Designing a nanobody against ribosomal protein uL22

The target was uL22, a protein of the large subunit of the bacterial ribosome. Its binding site spanned helices, strands and loops, and combined aromatic side chains with acidic and basic ones.

Target sequence: MVSAGRAVAKYIKTSPYKMRKVIDLIRGKDVNLALGLLENVEKRSRIYLIRALKSAIASAKQGGKVKQDDLFIWKITADDGPTMRRYKAAAMGRATMIRKRTSHITIELGRTETPKIGKK

Starting nanobody: EVQLVESGGGVVQPGGSLRLSCAASGFTFSDNRMYWYRQAAGIERELIASINQSGRIRYVDSVKGRFTISRDNSENTMYLQMNSLRAEDTGLYYCTALLWPKGSRDGEGELYWGQGTLVTVSS

Here is the predicted structure of the unmutated complex.
Amino acid sequence: MVSAGRAVAKYIKTSPYKMRKVIDLIRGKDVNLALGLLENVEKRSRIYLIRALKSAIASAKQGGKVKQDDLFIWKITADDGPTMRRYKAAAMGRATMIRKRTSHITIELGRTETPKIGKK
Amino acid sequence: EVQLVESGGGVVQPGGSLRLSCAASGFTFSDNRMYWYRQAAGIERELIASINQSGRIRYVDSVKGRFTISRDNSENTMYLQMNSLRAEDTGLYYCTALLWPKGSRDGEGELYWGQGTLVTVSS
Repeated sequence: MVSAGRAVAKYIKTSPYKMRKVIDLIRGKDVNLALGLLENVEKRSRIYLIRALKSAIASAKQGGKVKQDDLFIWKITADDGPTMRRYKAAAMGRATMIRKRTSHITIELGRTETPKIGKK
Repeated sequence: EVQLVESGGGVVQPGGSLRLSCAASGFTFSDNRMYWYRQAAGIERELIASINQSGRIRYVDSVKGRFTISRDNSENTMYLQMNSLRAEDTGLYYCTALLWPKGSRDGEGELYWGQGTLVTVSS
């Protein structure tokens, strides 16, 4: 399948595990349906995924006469990003380390009317 | 195991009608995009109609107004009603599904094809 539009969002401050659960809900869906489904997910994942999906849609529309109604999510993955360390004050003048996992999201869109033809 | 089985092909005179069926199994039919392709001799396979998960339909111009795609999610079956058939409609008609198999390495969709049903339009 040749990508009609693509977006990569790096350093998303949500774990890949949590992100993948939301991604499973929208994989393969029309972009308009996916945007609607994302309105019902937890706030952090909603914000990051809607932003990434809109970026992929804009990418697809940049090169031609592609209508948003003709786009669907062909590929979407969440990969491990770096684990970030944060410190907050704890009792007795010490700091407690908190580990914050991150994700990298890749989205590629396909076109309904012209999916890549398989061999033969 | 994913299976797509087309039926309903045959020989028909120009102006006639045929109804193709595609029985699907091995995946959640209502959650996936479905397509009809055709292949005439000497020509690559061409997409002719699609129907998505919410029932939204697209046709190529050469079949608009003559062909009707539909799906019955309770029977896991997709249909193609072909009216006003022409000689140039002759070919092998394929049912196709775009699926995301569990454990996909790249999260990419894959096309799954039936074996095809032959439609011949001749007098």

All structures and binding outcomes were computer predictions based on a model's assessment of the interface, and none was measured. Numbering runs sequentially along each chain, without an antibody scheme.

Initially, binder Arg33 in CDR1 and Arg56 and Arg58 in CDR2 formed salt bridges with acidic target residues, while Trp100 in CDR3 lay against target Phe72 and Trp74. Each mutant was made from, and compared with, the best design so far, called the reference.

1. R58L, L98V and W100F together were predicted to weaken binding. Binder Arg58 had paired with target Asp70 and Glu113, and CDR3 residues Leu98 and Trp100 had both touched target Phe72. The mutant could not be placed reliably, so its contacts offered no explanation, and the starting design remained the reference.

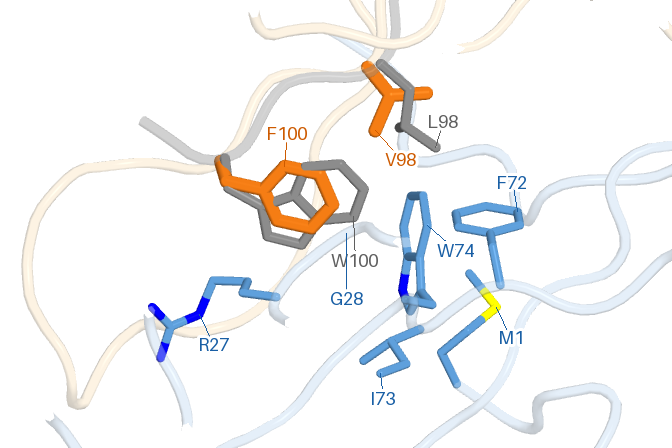
W100F and L98V near target Arg27, Phe72 and Trp74, with old side chains gray, new ones orange and target residues blue. Only one of the repeated predictions is pictured each time, with dashes for its possible hydrogen bonds; a bond that most other predictions lack is treated as absent in the text.

2. The pair R33L and R56W was computed to be favorable. Binder Leu33 kept the packing on target Phe72 and Thr112 but gave up the salt bridge to Asp30. Binder Trp56 rested on target Asp69 and Asp70, without arginine's bridges to Asp30 and Asp70. Uncharged packing may have suited this patch because burying charges carries a desolvation cost. Both substitutions were carried forward.

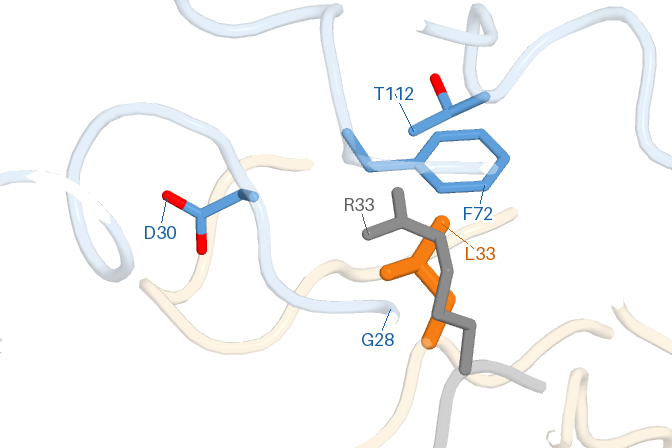
R33L beside target Asp30, Phe72 and Thr112.

3. With Q53H, W100T and E108D, the nanobody was predicted to bind much more weakly. Gln53 in CDR2 had hydrogen-bonded to the target backbone at Gly28 and Asp30, while binder Trp100 and Glu108 had leaned on target Trp74. Shorter CDR3 side chains plausibly covered less of that surface, but no dependable binding geometry emerged.

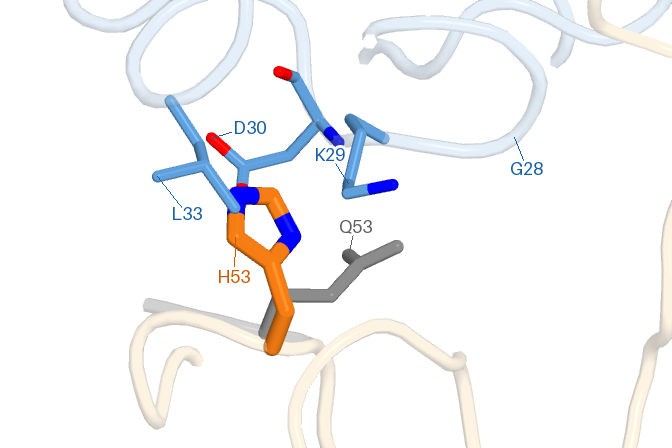
Q53H laid onto the earlier design's pose, near target Gly28, Lys29 and Asp30.

4. W100F, R105Y and D106Y, all in CDR3, were predicted to stabilize the complex. Binder Phe100 still met target Arg27, Gly28 and Trp74, though it lost Phe72 and the hydrogen bond to the Trp74 backbone. Binder Arg105 had sat near the like charge of target Arg20, whereas the tyrosine packed against target Arg20, Arg27 and Thr77 and hydrogen-bonded to the Ala78 backbone. Binder Tyr106 added a hydrogen bond to target Asp79. Relief of repulsion and broader packing probably contributed, and all three substitutions entered the reference.

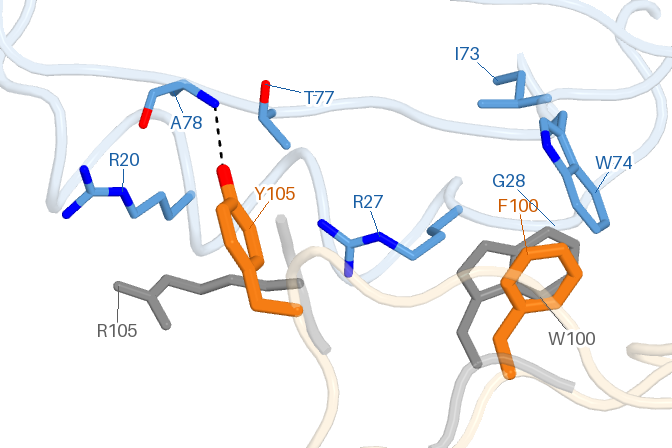
W100F and R105Y among target Arg20, Arg27, Trp74 and Ala78.

5. Combining S54A with F100D was expected to hurt greatly. Alanine lacks the hydroxyl with which Ser54 in CDR2 had bonded to target Asp30, and aspartate put a charge where binder Phe100 had met target Trp74. Either could have mattered, as the mutant's placement was uncertain.

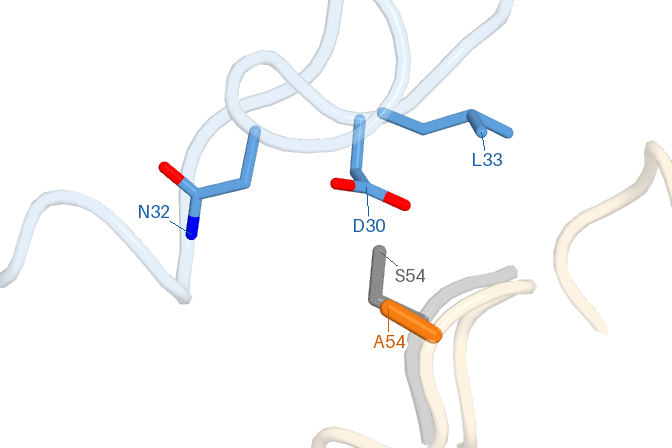
S54A superimposed on the earlier design's pose, near target Asp30 and Asn32.

6. W56R, R58K and Y106D were computed to be strongly unfavorable. Binder Arg56 and Lys58 both formed salt bridges with target Asp70, but the arginine approached positively charged target Lys67, and the bridge to target Glu113 disappeared. Binder Asp106 only grazed the surface, and neighboring Tyr105 lost its contacts with target Arg20 and Ala78. Charge pairing apparently did not repay the lost aromatic packing.

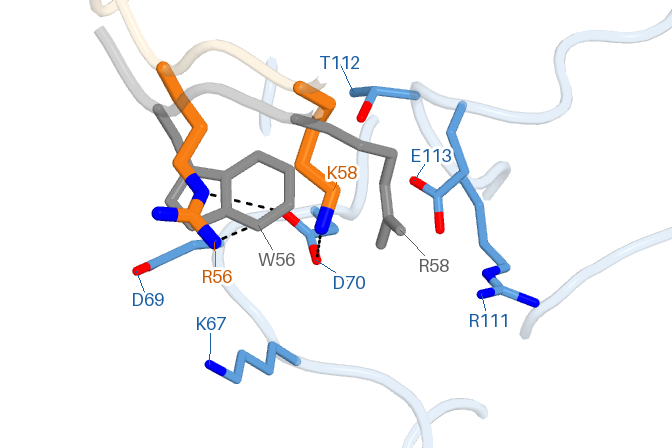
R58K and W56R with target Lys67, Asp69, Asp70 and Glu113.

7. The mutant bearing S50L, Q53Y and Y106W was predicted to bind far more weakly. Binder Ser50 had only brushed target Thr112, but binder Gln53 and Tyr106 had both supplied hydrogen bonds. Larger side chains may have disrupted these, although no trustworthy structure was obtained.

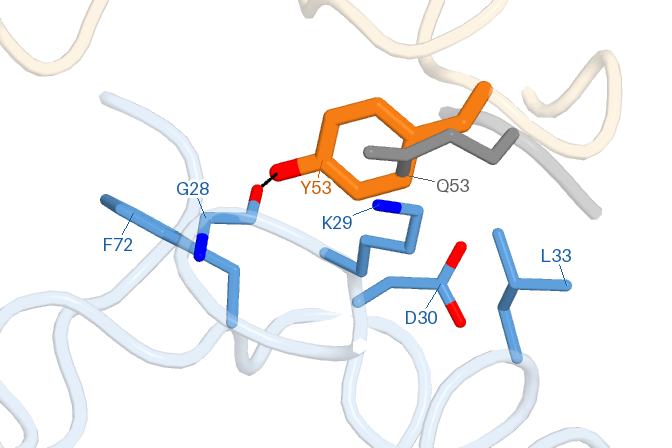
Q53Y near target Gly28, Lys29, Asp30 and Leu33.

8. W56R, F100W and L111Y were predicted to destabilize the complex markedly. Binder Arg56 paired with target Asp69, and binder Trp100 regained target Phe72 and the Trp74 backbone. Tyr111 in CDR3 reached target Trp74 and the Lys116 backbone. These gains did not explain the outcome; losing binder Trp56, and the bond from binder Asn52 to the target Asp69 backbone, may have outweighed them.

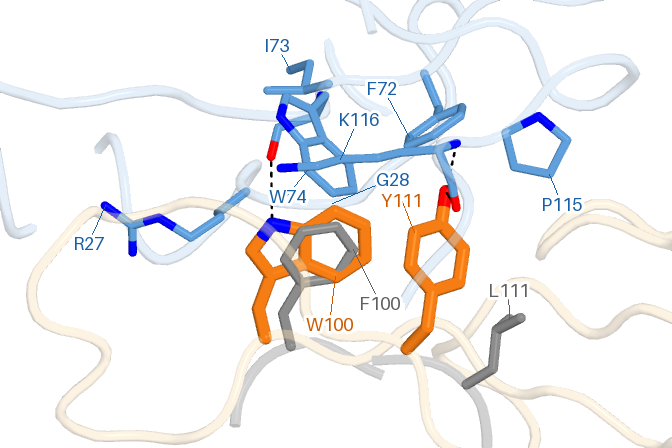
F100W and L111Y with target Phe72, Trp74, Pro115 and Lys116.

9. F29V with R58H was predicted to strengthen binding. Position 29 in CDR1 had no persistent target contact before or after. Binder His58 kept the packing on target Glu113, shedding both the salt bridges to Asp70 and Glu113 and a like-charge approach to target Arg111. Reduced repulsion might have helped, but neither substitution was tested alone. This mutant became the reference.

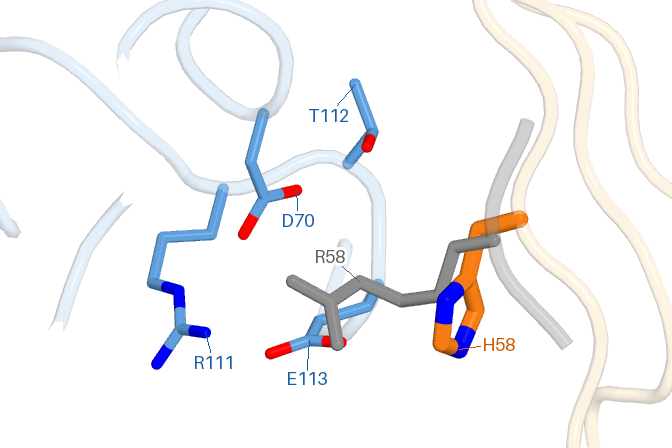
R58H beside target Asp70, Arg111 and Glu113.

10. D31Y, Y35F and L111Y were expected to hurt. In CDR1, Tyr31 found no lasting contact, and Phe35 stayed on target Pro115 but lost tyrosine's hydrogen bond to the target Thr112 backbone. Binder Tyr111 gained packing on target Trp74, Pro115 and Lys116, while binder Tyr106 left target Thr77. The losses seemingly counted for more.

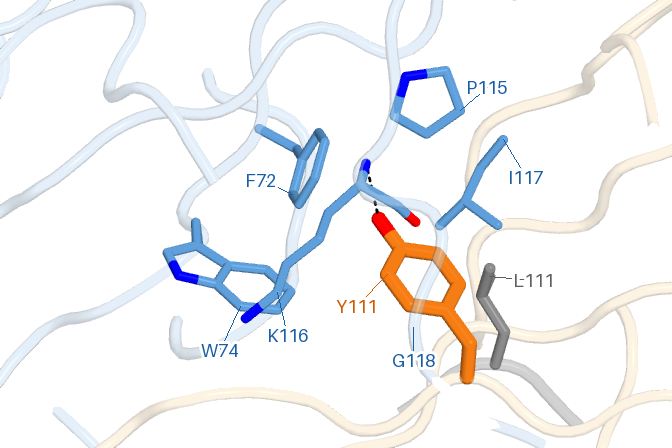
L111Y near target Trp74, Pro115 and Lys116.

11. Much weaker binding was predicted for N52F with Y105F. Phe52 in CDR2 traded a hydrogen bond to the target Asp69 backbone for wider packing that included target Leu71 and Phe72. The nanobody shifted, and its Phe105 no longer held the target. Added bulk at 52 or the missing hydroxyl at 105 could have been responsible.

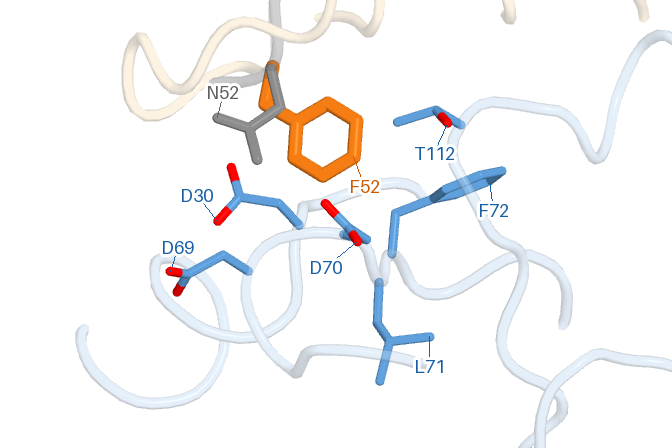
N52F among target Asp30, Asp70, Leu71 and Phe72.

12. The CDR3 substitutions L98Y and G109I were computed to be unfavorable. Binder Tyr98 reached beyond target Phe72 to Pro115 and the Lys116 backbone, and binder Ile109 settled on target Phe72 and Trp74. However, binder Phe100 lost target Trp74 and binder Tyr105 lost target Arg27, suggesting that the new bulk displaced useful contacts.

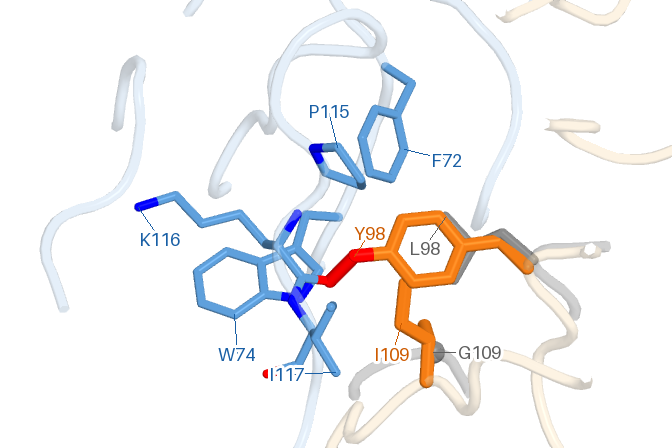
L98Y and G109I with target Phe72, Trp74, Pro115 and Lys116.

13. Q53Y and E108V were predicted to weaken binding sharply. They removed the amide of binder Gln53, which had bonded to the target backbone, and the charge of binder Glu108, which had paired with target Lys116. The modelled complex was too uncertain to show what replaced these interactions.

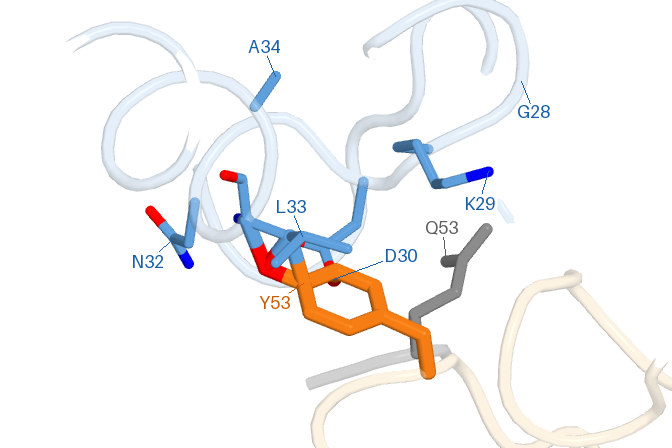
Q53Y beside target Gly28, Asp30, Asn32 and Leu33.

14. For F100I with Y105F, the prediction was a greatly destabilized complex. The binder lost the ring that had met target Arg27 and Trp74, and the hydroxyl that had reached target Ala78. No reliable arrangement was found, so the two effects could not be separated.

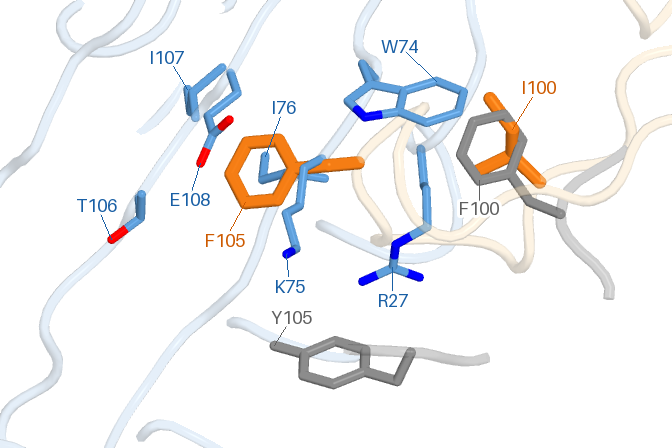
Y105F and F100I laid onto the earlier design's pose, with target Arg27, Trp74 and Ile76.

15. L33T and F100Y were expected to hurt severely. Both added a hydroxyl to a nonpolar contact: binder Leu33 had lain on target Phe72, and binder Phe100 on target Gly28 and Trp74. Although the new contacts could not be established, keeping a ring at 100 did not by itself secure a favorable prediction.

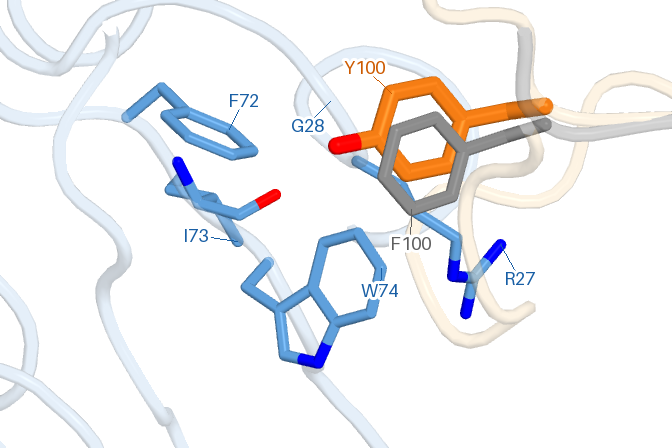
F100Y superimposed on the earlier design's pose, near target Arg27, Gly28 and Trp74.

16. D31R together with E108W was computed to be highly unfavorable. Binder Asp31 had skimmed target Lys29, and binder Glu108 had paired with target Lys116. Replacing acids near lysines may have spoiled the charge match, though the mutant had no well-defined position on the target.

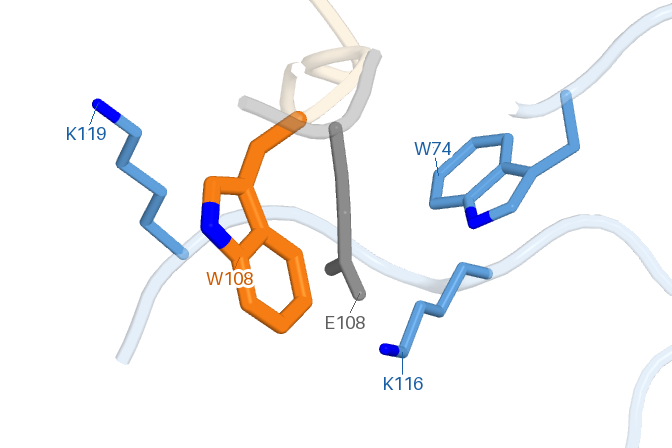
E108W laid onto the earlier design's pose, near target Trp74, Lys116 and Lys119.

17. With W56R and L111Y, the nanobody was predicted to bind far more weakly. Binder Arg56 bridged to target Asp69 and Asp70 but again neared Lys67. Binder Tyr111 added packing around target Pro115, while binder Tyr35 and Gln53 lost hydrogen bonds. As in mutant 8, new salt bridges and packing apparently failed to compensate.

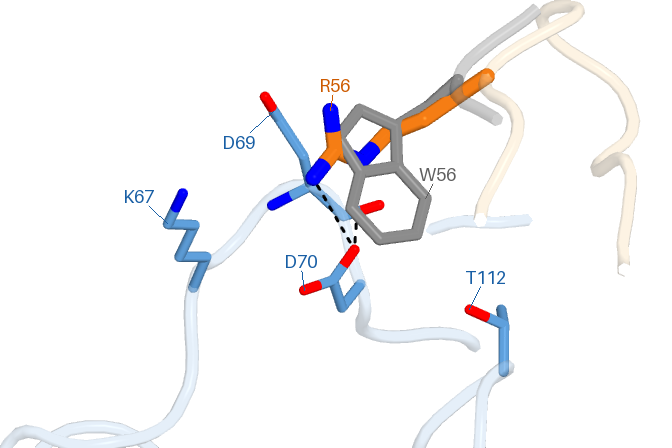
W56R with target Lys67, Asp69 and Asp70.

The best design overall was mutant 9, carrying F29V, R33L, R56W, R58H, W100F, R105Y and D106Y. It was predicted to bind much more tightly than the starting nanobody, through a confidently modelled interface.

Final nanobody: EVQLVESGGGVVQPGGSLRLSCAASGFTVSDNLMYWYRQAAGIERELIASINQSGWIHYVDSVKGRFTISRDNSENTMYLQMNSLRAEDTGLYYCTALLFPKGSYYGEGELYWGQGTLVTVSS

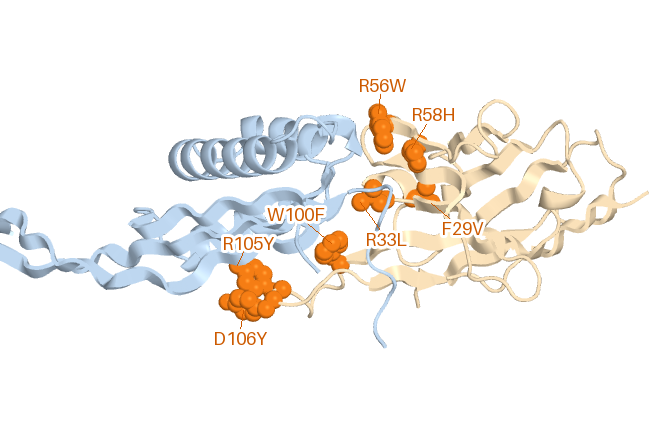
The whole final complex, with the target pale blue, the binder pale orange and side chains that differ from the start as orange spheres.

Because substitutions always came in groups, the preferences at single positions remained inferences. In CDR3, the predictions favored phenylalanine at 100 against target Arg27, Gly28 and Trp74, where tryptophan also fitted, and tyrosines at 105 and 106 around target Thr77. In CDR1 and CDR2 they favored packing over positive charge: Leu33 on target Phe72, Trp56 on target Asp69 and Asp70, and His58 on target Glu113.

The predictions also favored keeping the binder's hydrogen-bonding Tyr35, Asn52, Gln53 and Ser54, and its acidic Glu108 near target Lys116. They disfavored combinations that restored arginine at binder position 56, put a nonaromatic residue at 100, removed the hydroxyl at 105, or added bulk at 52, 53, 98, 109 or 111, even when new contacts appeared.